The target was a CMP/dCMP-type deaminase domain-containing protein from a marine sediment metagenome, possibly just one domain of the full protein.

Target sequence: MNTDTFKYEAMLQSTRSIYKQPMGAVVVCKGQIVGRGFNKVHSTGVPRLDGRHAEREALNNTTAKYRKNSTIYVCRLAKDGSLALAKPCHACYTVMKKMGVKYVWFSTSSDWIRMIL

The starting design, a helical minibinder of 74 residues: QEEEEEEEEEEEGLSEEGQELAREAEEIVEEARETGNVEEAFYKLVRISRRAGRKNWRLRERAFYRVLRILEAQ

This is the structural model for those sequences.
């Protein structure tokens, strides 16, 4: 399938979030989605600033053997429903690199950008 | 680690609010089928999601995939 499909899948995951800054991610290996996630509110209602990123959730839901040489797609939505910047933070970048993720696609306000890890 | 609760409803047996969301989603999918403009359809479905929050997520997911199938057929 083309990369537009996976971008829309990440966007769908973003719609599951009730955060002010909703984010979603999908992990793709060999043309198939092998993990999905969105940023979540802590069960006590307090947002976790450092531990519940969409990319981390998607990777946690991916079996370890499928993380190597995978591509992750990360989306963020603006208030009006348009795309917004979802570039991974340094900590997420480091974790993904250690896990063997090869490519990261992330949304911006106008486009999608690919990073090579 | 704590889990987030999520409320889901099937299309049948929906509340009045859920029935309105179902009709709105169906109109969006039908318009996309007729016009081929899937980007606008995805945007409209995202806007519904921002308005509805957690409610009726499976209904919106189904509509989203119907539009995705239109895109894949192009």
């Amino acid at each position: 399938m083309n990369t537009d499909t996976f971008k829309y899948e990440a966007m769908l995951q973003s719609t599951r979030s009730i955060y002010k800054q909703p984010m979603g991610a999908v992990v793709v290996c060999k043309g198939q989605i092998v993990g999905r996630g969105f940023n979540k509110v802590h069960s006590t209602g307090v947002p976790r600033l450092d531990g519940r990123h969409a990319e981390r959730e998607a990777l946690n839901n991916t079996t370890a053997k499928y993380r190597k040489n995978s591509t992750i797609y990360v989306c963020r939505l603006a208030k009006d429903g348009s795309l917004a910047l979802a570039k991974p933070c340094h900590a997420c970048y480091t974790v993904m690199k250690k896990m063997g993720v090869k490519y990261v696609w992330f949304s911006t306000s106008s486009d999608w950008i690919r990073m090579i890890l | 680690q704590e889990e987030e609760e999520e409320e889901e409803e099937e299309e049948e047996g929906l509340s009045e609010e859920g029935q309105e969301l179902a009709r709105e989603a169906e109109e969006i999918v039908e318009e996309a089928r007729e016009t081929g403009n899937v980007e606008e359809a995805f945007y409209k479905l995202v806007r519904i999601s921002r308005r509805a929050g957690r409610k009726n997520w499976r209904l919106r997911e189904r509509a989203f995939y119907r539009v995705l199938r239109i895109l894949e057929a192009q």

The site ran along a target helix bearing T5, Y8, E9, M11, L12, T15 and R16, continued into the loop around I18, and included a strand and loop from L77 to L83. The binder faced it with its third and fourth helices and the loop between them. All structures and binding outcomes here were computed predictions, and none was measured. Each variant was made from the working design, the best one up to that point, and judged against it.

The F64→V + L68→H variant was predicted to bind far more weakly than the starting design. Binder F64 had lain against target Y8, M11 and L12, and L68 against target T5, but the variant could not be placed reliably on the target. Shrinking one hydrophobic side chain and making another polar may have undermined the fourth helix's hold, though the two effects could not be separated. Both edits were dropped.

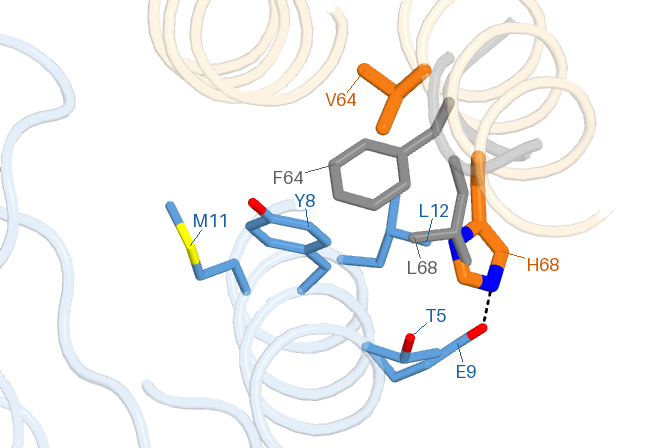
Binder edits F64→V + L68→H near target T5, Y8, M11 and L12, with old side chains gray, new ones orange and target residues blue. Dashes in these pictures mark polar contacts in a single prediction; only those that persist from model to model count as bonds in the text.

For Y43→F + R50→L, the computed outcome was a gain. Without its hydroxyl, binder residue 43 moved from target G81 and S82 to M11 and L83. Residue 50 traded a hydrogen bond to the target Y19 backbone and contact with P22 for contact with L77, while binder F64 lost target M11. Both edits paired nonpolar side chains with nonpolar surface, a plausible shared explanation. This became the working design.

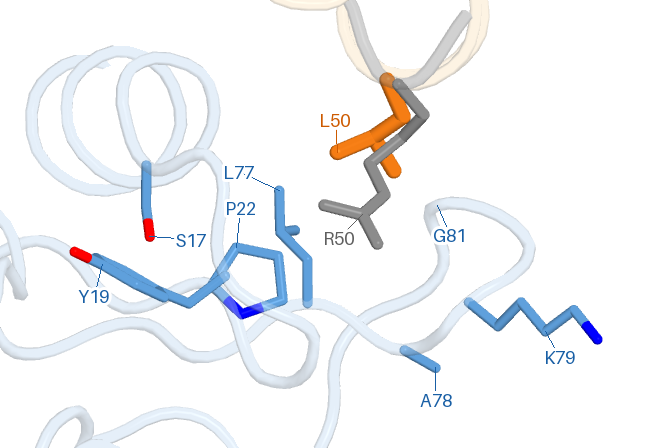
Binder edit R50→L with target Y19, P22, L77 and G81.

The E39→I variant showed poorer modelled binding and was set aside. Glutamate and isoleucine alike only grazed target Y8, so the local contact explained little. Elsewhere, binder F42 gained target M11, but F43 lost target L83 and L68 lost target T5, suggesting that the cost was indirect.

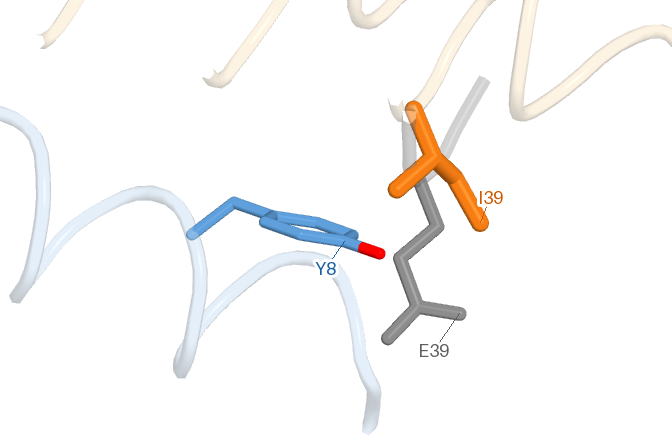
Binder edit E39→I beside target Y8.

F42→M was expected to bind more strongly than the working design, and it was carried forward. Both side chains rested against target Y8 from the third helix. Flexible methionine may have fitted around the tyrosine more comfortably than a rigid ring, although the unchanged contact offered no direct explanation.

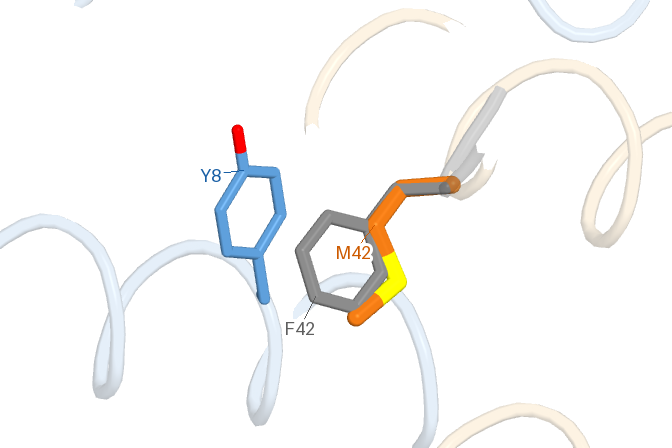
Binder edit F42→M beside target Y8.

The predicted result of F64→M + Y65→R + L68→I was a gain, and all three edits were kept. Binder M64 retained target L12 and added T15. R65 also stayed on target L12 but gave up the tyrosine's packing and hydrogen bond with target E9, while I68 met target Y8 and E9 as leucine had in the working design. Binder E61 picked up target L12 and R16, and binder E72 reached target T5. The fourth helix seemed better seated overall, but no single edit could take the credit.

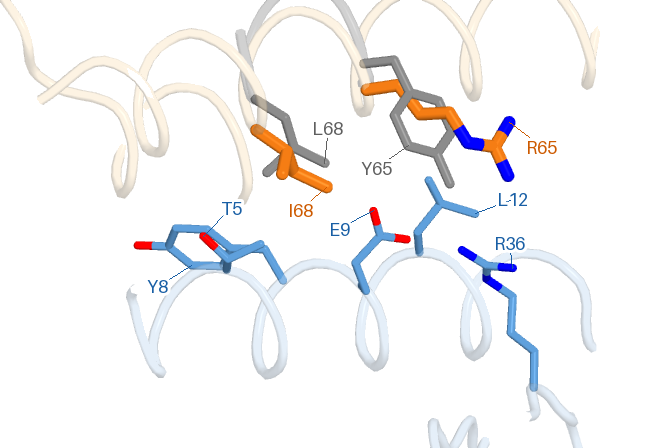
Binder edits Y65→R + L68→I with target Y8, E9, L12 and R36.

R54→Q left modelled binding essentially unchanged and was not adopted. In the binder's connecting loop, glutamine kept the contact with target I18 and added a hydrogen bond to the target T15 backbone. Binder V46 lost its own contact with T15, so the two changes may have cancelled.

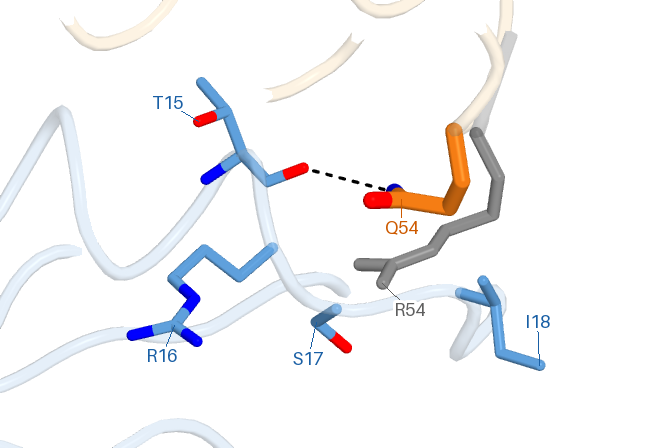
Binder edit R54→Q with target T15, R16, S17 and I18.

The V38→M + S49→A + M64→S variant was predicted to bind much more weakly and was discarded. In the working design, V38 touched target Y8, S49 touched target T15, and M64 spanned target L12 and T15. No dependable complex emerged after the edits. A small, polar serine could hardly cover the leucine as methionine had, although either of the other edits might also have hurt.

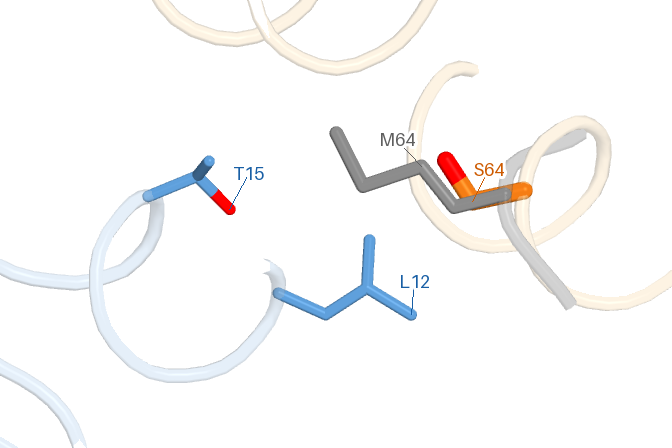
Binder edit M64→S with target L12 and T15.

For E61→R + M64→A + I68→Y, the computed outcome was a large loss, and the working design stood. Binder E61 had touched target L12 and formed a salt bridge with R16, so arginine would have put like charges together. Alanine would have covered less of target L12 and T15, and tyrosine might have crowded target Y8 and E9. With no trustworthy arrangement for the variant, all three explanations remained open.

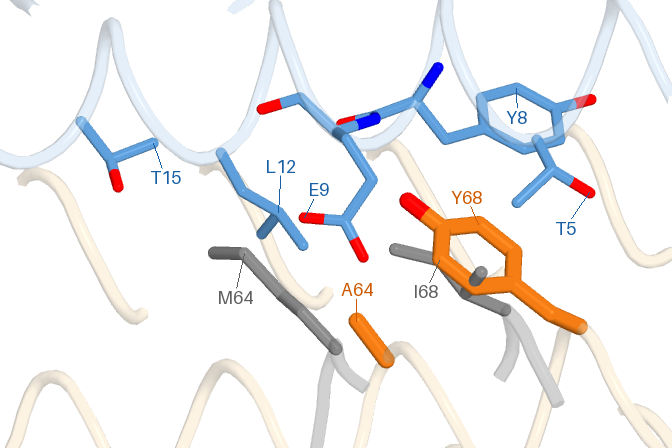
Binder edits M64→A + I68→Y with target Y8, E9, L12 and T15.

The E16→A variant showed no real change in predicted binding and was not kept. This position on the binder's second helix made no lasting target contact with either side chain, which presumably explained the indifference.

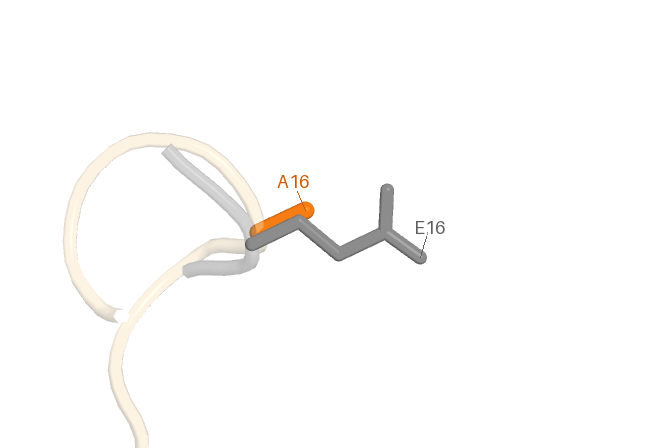
Binder edit E16→A, with no target residue near enough to draw.

I68→H was expected to bind far more weakly than the working design and was rejected. Isoleucine had sat against target Y8 and E9, whereas the histidine variant had no convincing placement. Here a single edit accounted for the loss. A polar imidazole was probably a poor substitute for an aliphatic group against the tyrosine ring and the glutamate's carbon stem. Histidine at this position might therefore have been enough to sink the first variant too.

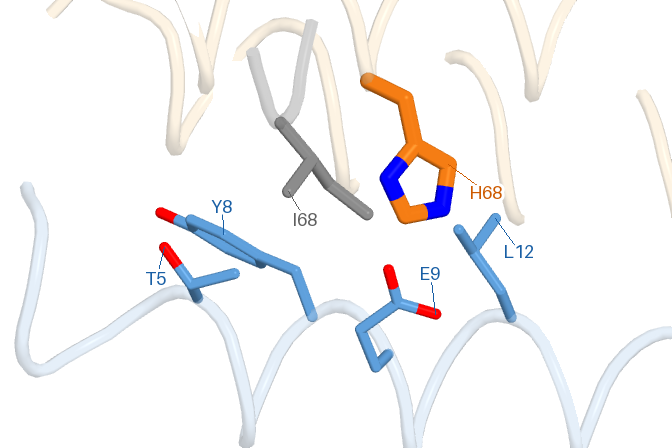
Binder edit I68→H with target T5, Y8, E9 and L12.

E8→A + L71→H came out as a wash in the predictions, leaving the working design in place. Binder residue 8, on the first helix, had no consistent target partner before or after. H71 kept leucine's contacts with target D4 and Y8 and added T5. Histidine thus seemed tolerable one turn beyond position 68, perhaps because this spot lay nearer the solvent.

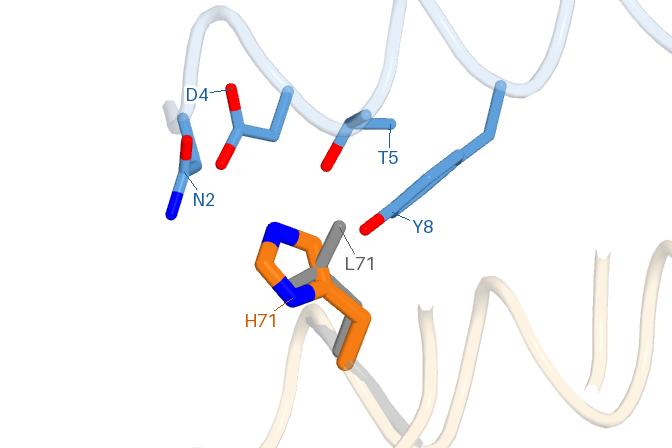
Binder edit L71→H with target N2, D4, T5 and Y8.

The S49→N + R54→W + M64→N variant showed much poorer modelled binding and went no further. Binder S49 had touched target T15, R54 target I18, and M64 target L12 and T15; the new contacts could not be read with confidence. Asparagine at 64 would have brought a polar amide against leucine, but extra bulk at 49 or 54 could also have been responsible.

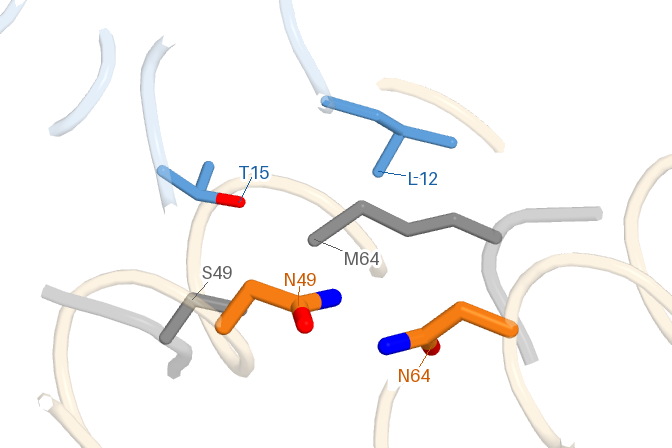
Binder edits S49→N + M64→N with target L12 and T15.

E5→R was predicted to bind on a par with the working design and was not taken up. Neither side chain at this position on the binder's first helix engaged the target steadily, so even a charge reversal apparently mattered little.

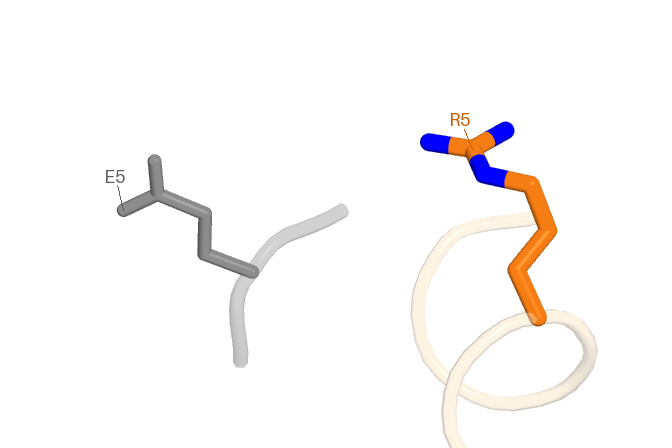
Binder edit E5→R, with the old binder laid onto the new pose and no target residue near enough to draw.

The computed outcome of V38→W + V46→A + R65→V was a large loss, and none of the edits was retained. Binder V46 had bridged T15 on the target helix and the target's L77 and G81, while V38 met target Y8 and R65 met target L12. The variant's position on the target was too uncertain to interpret. Alanine may have left a cavity, tryptophan may have been too bulky, or valine may have fallen short of L12.

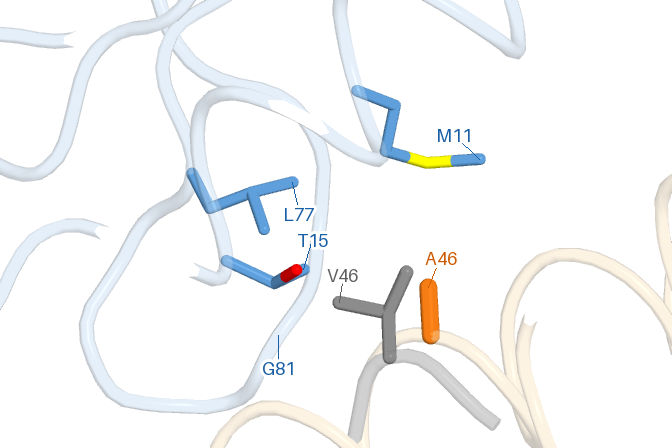
Binder edit V46→A with target M11, T15, L77 and G81.

The E8→A + L50→M + R54→Q variant showed better predicted binding and became the working design. By then, binder L50 only brushed target P22 and A78 through G81, whereas methionine settled against L77 and G81. Q54 hydrogen-bonded to the target T15 backbone and touched R16 and I18. Binder R60 gained a hydrogen bond to T15 as binder V46 lost contact with it, and A8 still had no steady partner. Since R54→Q alone and E8→A alongside L71→H had been neutral, methionine's longer reach was the likeliest contributor, but it was never tried alone and may have needed the glutamine.

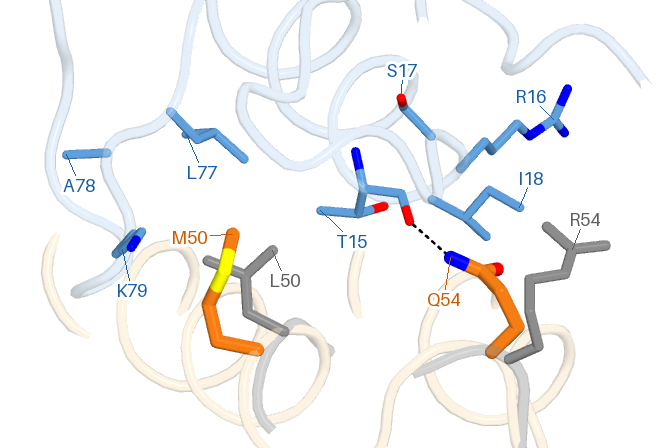
Binder edits L50→M + R54→Q with target T15, R16, I18 and L77.

M42→F was expected to bind more weakly than the working design, so methionine stayed. Phenylalanine kept target Y8 and M11 and added L12, while binder V46 regained target T15 and M50 swapped target G81 for K79. However, binder R60 lost its hydrogen bond to target T15, and E61 its packing against target R16. The ring may have gained local contact at the expense of fit elsewhere, consistent with the earlier preference for methionine here.

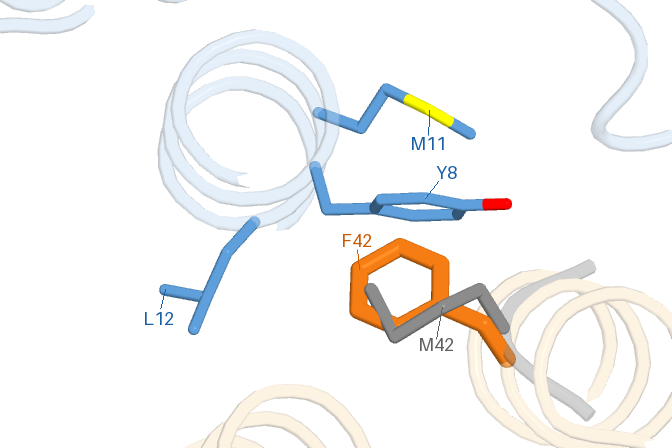
Binder edit M42→F with target Y8, M11 and L12.

The best design overall was therefore the one carrying E8→A + F42→M + Y43→F + R50→M + R54→Q + F64→M + Y65→R + L68→I. It was predicted to bind far better than the start, with a confidently modelled interface.

Final sequence: QEEEEEEAEEEEGLSEEGQELAREAEEIVEEARETGNVEEAMFKLVRISMRAGQKNWRLRERAMRRVIRILEAQ

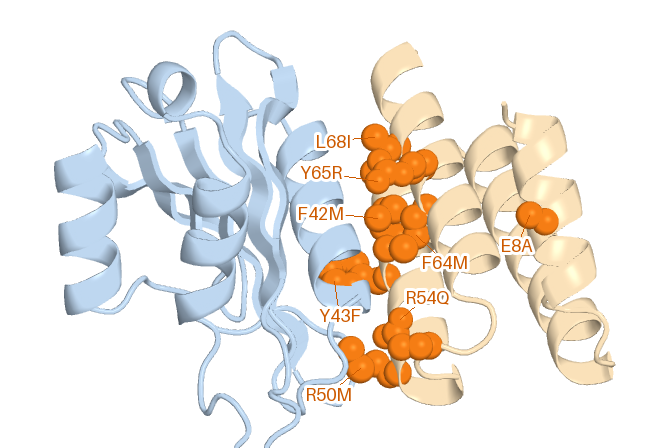
The whole final complex, with the target pale blue, the binder pale orange and side chains that differ from the start as orange spheres.

What the predictions favored was a largely hydrophobic face against target Y8, M11, L12 and T15. The clearest preferences, each isolated by single edits, were methionine over phenylalanine at binder position 42, aliphatic isoleucine over histidine at 68, and glutamate over isoleucine at 39. Position 64 appeared to need a large hydrophobic side chain such as methionine or phenylalanine. Every variant with a small or polar residue there fared far worse, although each carried other edits too.

Toward target L77, G81 and L83, the favored design used nonpolar F43, V46 and M50. Around this core, binder Q54 and R60 hydrogen-bonded to target T15, E61 paired with target R16, and R65 paired with target E9 despite lying near the target's positive R16 and R36. The individual worth of those polar contacts was not established. Binder positions 5, 8, 16 and 71 tolerated the edits tried. The predictions argued most directly against histidine at 68 and, with less certain attribution, against shrinking 46 or 64, enlarging 38, replacing the serine at 49 or reversing the charge at 61.